The target is arsenate reductase from Flavobacteriaceae, an enzyme that reduces arsenate to arsenite. The binder is a helical minibinder of 91 residues.

Target sequence: MIVIYHNPDSKNSNSCLEILETSKHDTQKIKYQDKPLDAIKLQKIINILKISPLEIIRTNEPLWKEKFEHLIKSGVEFTDQEYIEIMIEHQELIERPIVINGQKAVIGKQSKKIFEISS

Starting binder sequence: MSEEEELEEEYESLPEEEKALVRKYSARAVEILGGERGSEKSSKIVAERARDLMMKYVIDLIKISSDPEFIEKRIKAMLEQMKRLKEESLQ

Predicted structure:
């Protein structure tokens, strides 16, 4: 079974959802407004993706630019746990879609390569 | 020992005059970088990291110079850079 964490307001997320629906894979859809990610689940996703938490952050969001971007540019270094806490508090910062099949995952613009994780 | 604990120990070892300088400019950095909202966890994280950034910067300057005019000039330049970066991010 494939799990998709999607954002209905995201073009990439909606495109990914359409691909999954036409592929006839069993798919569980999780909309972030209905079931926000918690820290444990987000940490597991980061571990599967094998990326830093910062790579999941939508840095084009107005909230990121207003509250966080200038700190990074000024030399602030947040810990991995702090990035996760920021994202949990501000769910719109988490890049979606996130597509998971067992121990394989894809995120964001690479979500269209979901057939590479279907086996 | 965490980097925060090491930084706090360095601060506590300073003469009072230097502690006052660190406190003054760490508070200024929090005002510039931290924004004014709210009791949320991310706001506390931002404030703490902004304070630590300036605290470390000031302590490092104190280690390399005993000239108070040089130290304050460099601190004020860093504060101006922080202001500029924040203004750029908001545009």

The site comprises two target helices and their connecting loop. Its nonpolar residues, Phe68, Leu71, Val76 and Phe78, lie alongside His70, Lys73 and Ser74 and an acidic stretch containing Glu82, Glu85 and Glu89. All structures and binding outcomes here are computed, and none is confirmed by measurement. Below, residues belong to the binder unless labelled as the target's.

## Variant 1

With isoleucine in place of Arg28 and phenylalanine in place of Leu85, the binder is predicted to bind better than the start. On helix 4, Phe85 keeps leucine's contacts with target Lys73 and Ser74 and adds target His70, a plausible partner for an aromatic ring. Position 28 makes no steady contact either way. Both changes pass into the current lead.

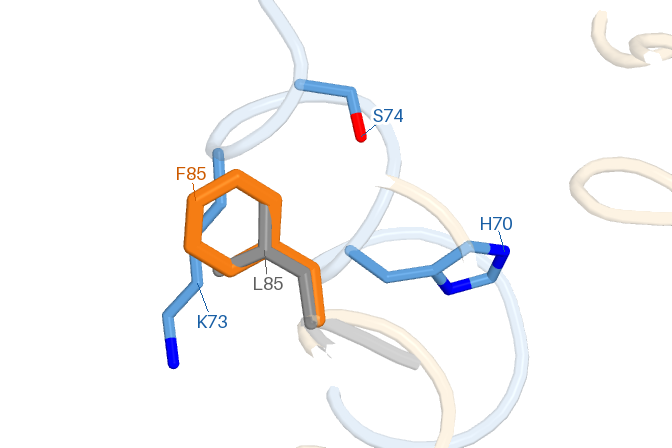
Phenylalanine in place of Leu85 beside target His70, Lys73 and Ser74, with the old side chain gray, the new orange and target residues blue. These views use one predicted model apiece and draw its polar contacts as dashes; only those that persist from model to model count as bonds in the text.

## Variant 2

Arginine in place of Lys41, serine in place of Arg49 and methionine in place of Tyr57 sharply lower predicted affinity. No reliable complex emerges. In the current lead, Arg49 on helix 3 lies against target Val76 and Phe78 and forms a salt bridge with target Glu82; short, uncharged serine probably cannot fill either role.

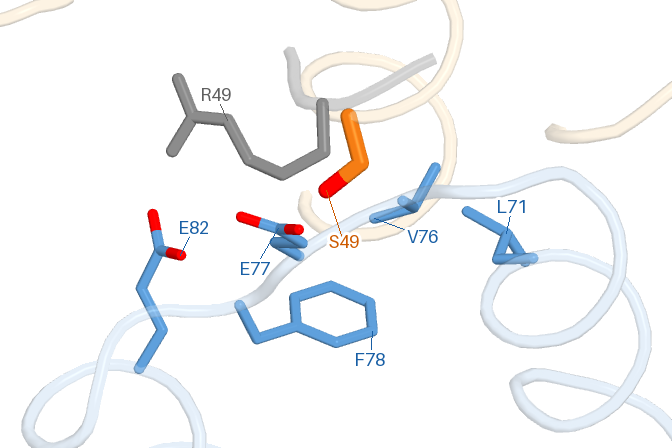
Serine in place of Arg49, overlaid on the earlier pose near target Val76, Phe78 and Glu82.

## Variant 3

The result for serine in place of Arg49 and isoleucine in place of Phe85 is much poorer predicted binding. Again the binder cannot be placed with confidence. The shared serine strengthens the suspicion that Arg49 matters, although neither variant isolates it.

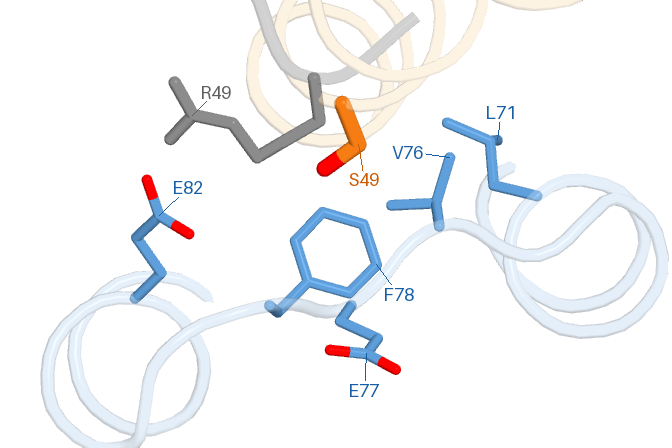
Serine in place of Arg49, superposed on the earlier pose beside target Val76, Phe78 and Glu82.

## Variant 4

With glycine in place of Ser43 and isoleucine in place of Phe85, predicted affinity stays near that of the current lead, which is retained. Hydrogen bonds from positions 42 and 43 to target Lys67 disappear, and Ile85 keeps target His70 and Lys73 but loses target Ser74. These lost contacts seem dispensable, and the tolerance of Ile85 further implicates Ser49 in the previous result.

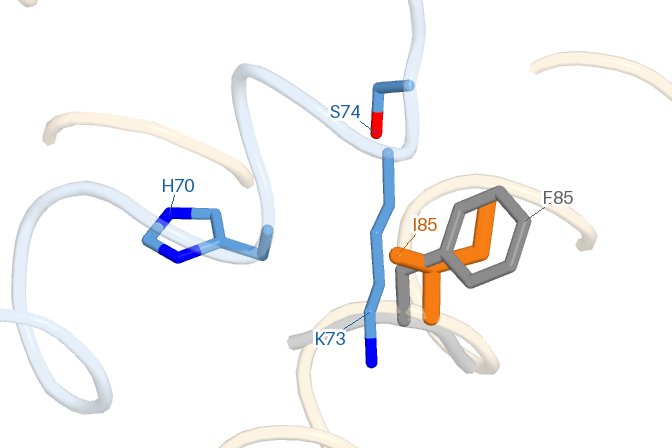
Isoleucine in place of Phe85 beside target His70, Lys73 and Ser74.

## Variant 5

Grafting on arginine in place of each of Glu3, Lys41 and Glu48 improves the current lead's modelled grip. Arg3 forms a salt bridge with target Glu77, and Arg41 with target Glu85 while keeping its backbone hydrogen bond to target Glu89. At position 48, a like-charge approach to target Glu82 becomes a salt bridge. Better charge complementarity is the likely reason, and all three changes are carried forward.

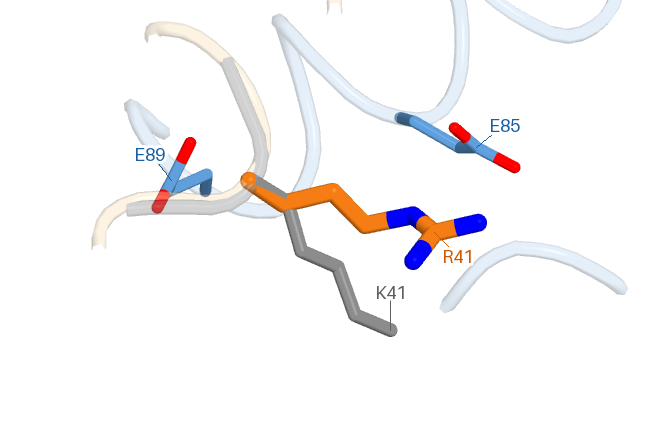
Arginine in place of Lys41 beside target Glu85 and Glu89.

## Variant 6

With glutamine in place of Lys44, alanine in place of Ile75 and isoleucine in place of Phe85, the binder is expected to bind about as well as the current lead, which stands. Positions 44 and 75 make no steady contact, and Ile85 again meets target His70 and Lys73. The Arg48 salt bridge and a hydrogen bond from Ser89 to target Glu69 vanish at little apparent cost.

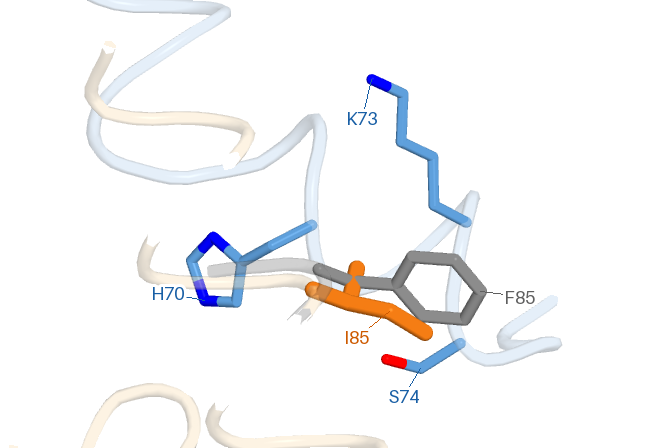
Isoleucine in place of Phe85 near target His70, Lys73 and Ser74.

## Variant 7

Leucine in place of Val46, isoleucine in place of Met82, tyrosine in place of Phe85 and glycine in place of Ser89 greatly lower predicted affinity. Leu46 adds target Lys67 to valine's partners, target Phe68 and Leu71. Target Ser74 loses contact with position 85 but gains Ile82, and Gly89 gives up the hydrogen bond to target Glu69. Crowding at position 46 or a helix weakened by glycine could be responsible.

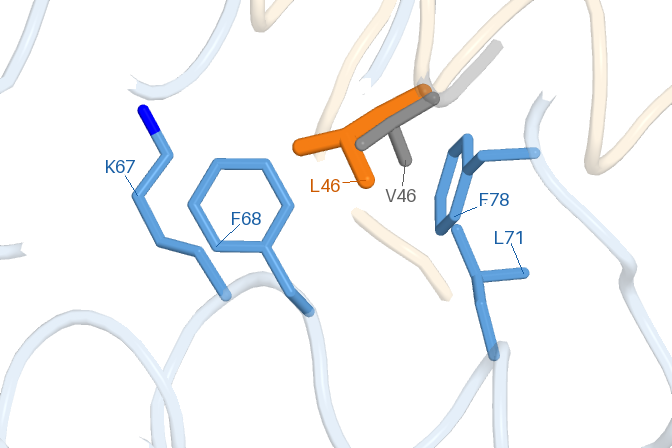
Leucine in place of Val46 among target Lys67, Phe68, Leu71 and Phe78.

## Variant 8

For lysine in place of Arg3, arginine in place of Glu40 and threonine in place of Val46, the prediction is far poorer binding. There is no dependable structure to explain it. Threonine would bring a hydroxyl to where valine meets nonpolar target Phe68 and Leu71, which may be unfavorable.

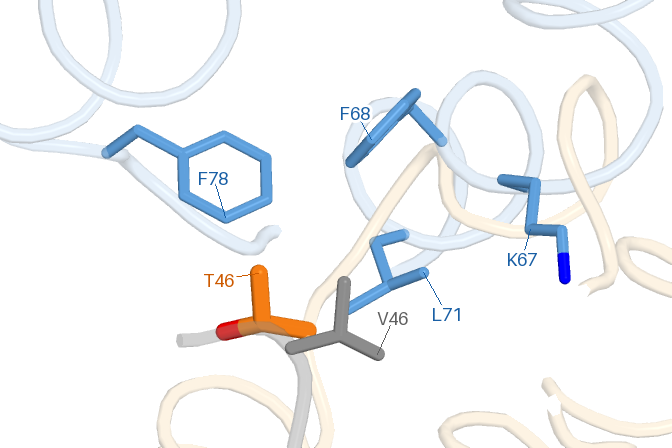
Threonine in place of Val46, overlaid on the earlier pose near target Phe68, Leu71 and Phe78.

## Variant 9

With serine in place of Glu40, glutamate in place of Arg41, glutamine in place of Ser42 and leucine in place of Arg49, predicted affinity falls far below the current lead's. The binder sits differently, and none of these positions steadily touches the target. Their salt bridges to target Glu82 and Glu85 and hydrogen bonds to target Glu89 and His90 are gone, suggesting that this network helps orient the binder.

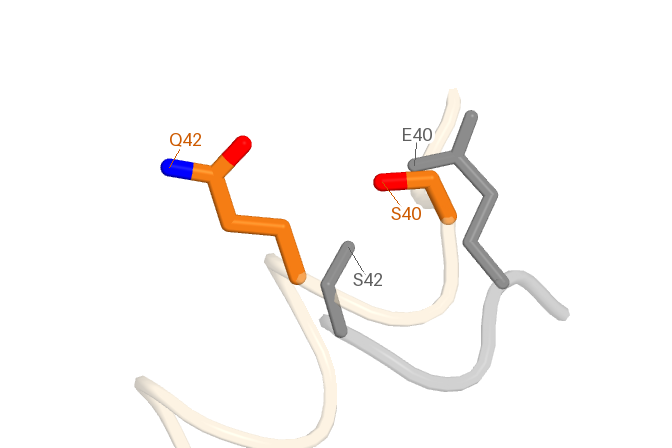
Glutamine in place of Ser42 and serine in place of Glu40, with the old binder overlaid on the new pose and no target residue close enough to draw.

## Variant 10

Introducing leucine in place of Glu40, arginine in place of Ser42, isoleucine in place of Met82 and valine in place of Glu88 greatly loosens the modelled grip. The binding geometry becomes uncertain. Ser42 ordinarily rests against target Phe68 and hydrogen-bonds to target Glu89 and His90, a niche that may be too tight for arginine.

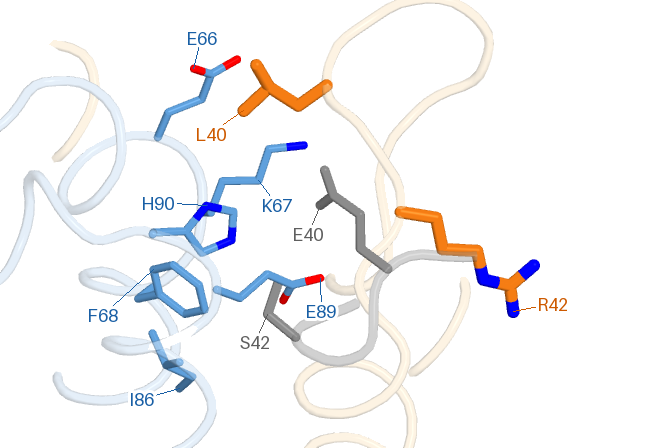
Arginine in place of Ser42 and leucine in place of Glu40, overlaid on the earlier pose near target Phe68, Glu89 and His90.

## Variant 11

With lysine in place of Arg3, tryptophan in place of Val46 and lysine in place of Leu90, the binder is predicted to bind much worse. No trustworthy pose is found. Tryptophan may overfill valine's space against target Phe68 and Leu71, though altered contacts with target Glu77 and Glu66, at positions 3 and 90, could contribute.

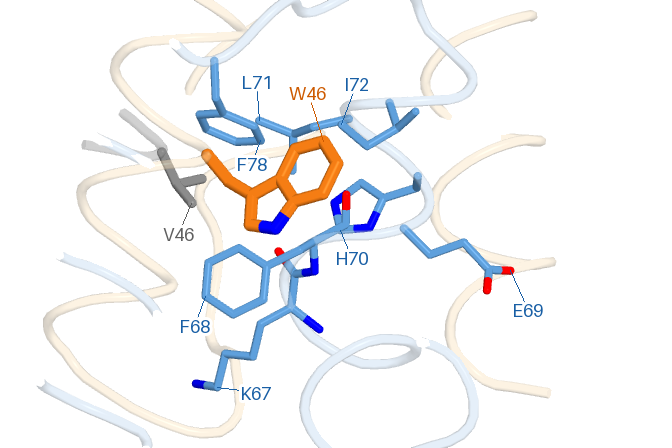
Tryptophan in place of Val46, overlaid on the earlier pose near target Phe68, Leu71 and Phe78.

## Variant 12

Glutamate in place of Ser39 and glutamine in place of Lys44 leave predicted affinity essentially unchanged. Neither position, in the loop and helix 3 respectively, steadily contacts the target before or after. The changes are not kept.

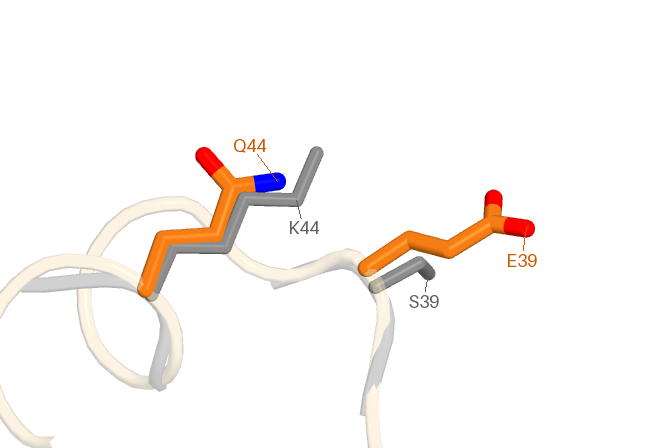
Glutamate in place of Ser39 and glutamine in place of Lys44, with no target residue close enough to draw.

## Variant 13

Lysine in place of Arg41, threonine in place of Met82 and aspartate in place of Ser89 amount to much poorer predicted binding. The complex cannot be modelled reliably. Aspartate may be repelled by target Glu69, to which Ser89 hydrogen-bonds, and lysine at position 41 earlier lacked the salt bridge to target Glu85.

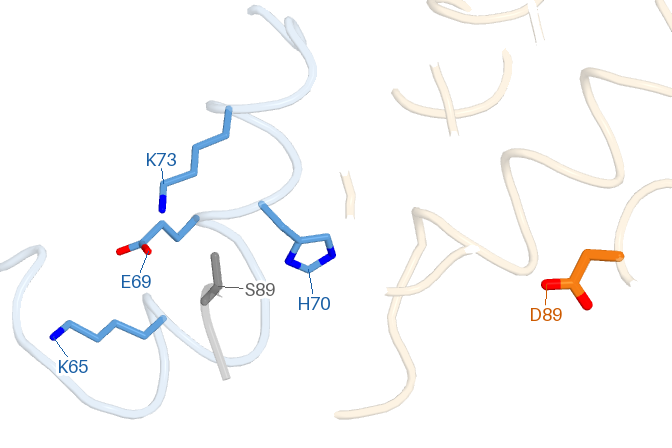
Aspartate in place of Ser89, overlaid on the earlier pose near target Lys65, Glu69, His70 and Lys73.

## Variant 14

With threonine in place of Met78, tryptophan in place of Phe85 and tyrosine in place of Ser89, predicted affinity is greatly diminished. Thr78 loses a glancing contact with target Ser74, and Trp85 no longer meets target His70. Tyr89 trades target Glu69 for target Lys65, Glu66 and the backbone of Pro62. The larger rings may seat helix 4 less well despite these new contacts.

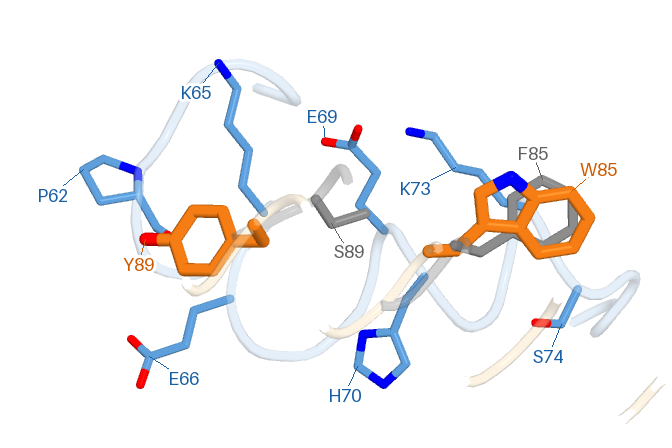
Tyrosine in place of Ser89 and tryptophan in place of Phe85 near target Pro62, Glu69, His70 and Lys73.

## Variant 15

Grafting on valine in place of Gly34, serine in place of Glu40, alanine in place of Val46 and aspartate in place of Ser65 improves the modelled grip. In the loop, Ser40 replaces a like-charge approach to target Glu89 with a hydrogen bond, a plausible source of the gain. Ala46 only grazes target Leu71 and Phe78, Val34 brushes target Leu71, and Asp65 makes no steady contact. All four changes are kept, their separate effects unresolved.

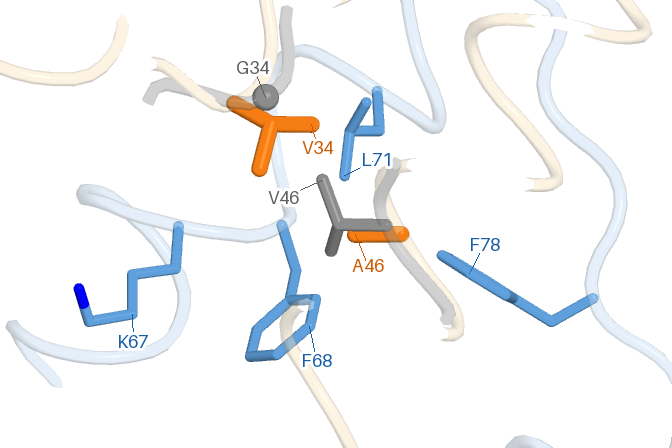
Alanine in place of Val46 and valine in place of Gly34 near target Lys67, Phe68, Leu71 and Phe78.

## Variant 16

With arginine in place of Ala46, lysine in place of Ala50 and arginine in place of Leu53, the binder is expected to bind far worse than the current lead. No convincing complex forms in the model. The replaced residues face target Leu71, Ser74, Gly75, Val76 and Phe78, a largely nonpolar surface that probably accommodates long, charged side chains poorly.

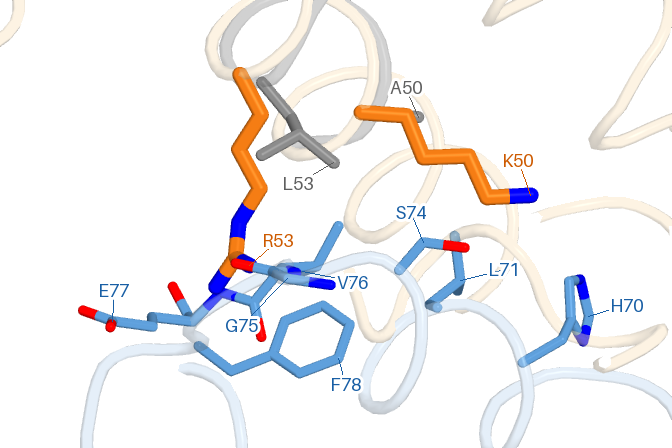
Arginine in place of Leu53 and lysine in place of Ala50, overlaid on the earlier pose near target Leu71, Ser74, Gly75 and Val76.

## The resulting design

Variant 15 is the best overall, combining its changes with those of variants 1 and 5. It is predicted to bind far better than the start, through a confidently modelled interface.

Final binder sequence: MSREEELEEEYESLPEEEKALVRKYSAIAVEILVGERGSSRSSKIAARRARDLMMKYVIDLIKIDSDPEFIEKRIKAMLEQMKRFKEESLQ

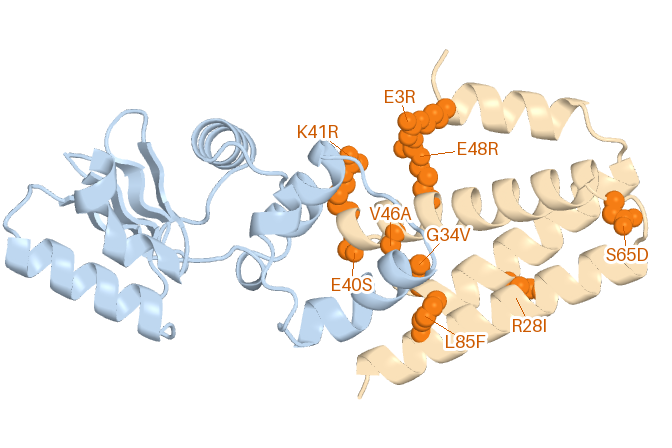
The final complex, with the target pale blue, the binder pale orange and side chains that differ from the start as orange spheres.

The predictions favor a nonpolar center, with Leu33 against target His70 and Leu71, Ile45 against target Phe78, Leu53 along the target loop, and a small nonpolar residue, alanine or valine, at position 46. The acidic stretch appears to want positive charges and small hydrogen-bond donors: Arg49 for target Glu82, Arg41 for target Glu85, and Ser40 and Ser42 for target Glu89. The salt bridges of Arg3 and Arg48 seem secondary, as neither features in the final interface. On helix 4, phenylalanine or isoleucine at position 85 suits target His70 and Lys73, and Ser89 suits target Glu69.

Because the changes come in groups, the cautions are inferences. The predictions weigh against removing Arg49, enlarging Ser42, putting bulk or polarity at position 46, placing charges at positions 50 and 53, using rings larger than phenylalanine at position 85, and replacing Ser89 with glycine, aspartate or tyrosine.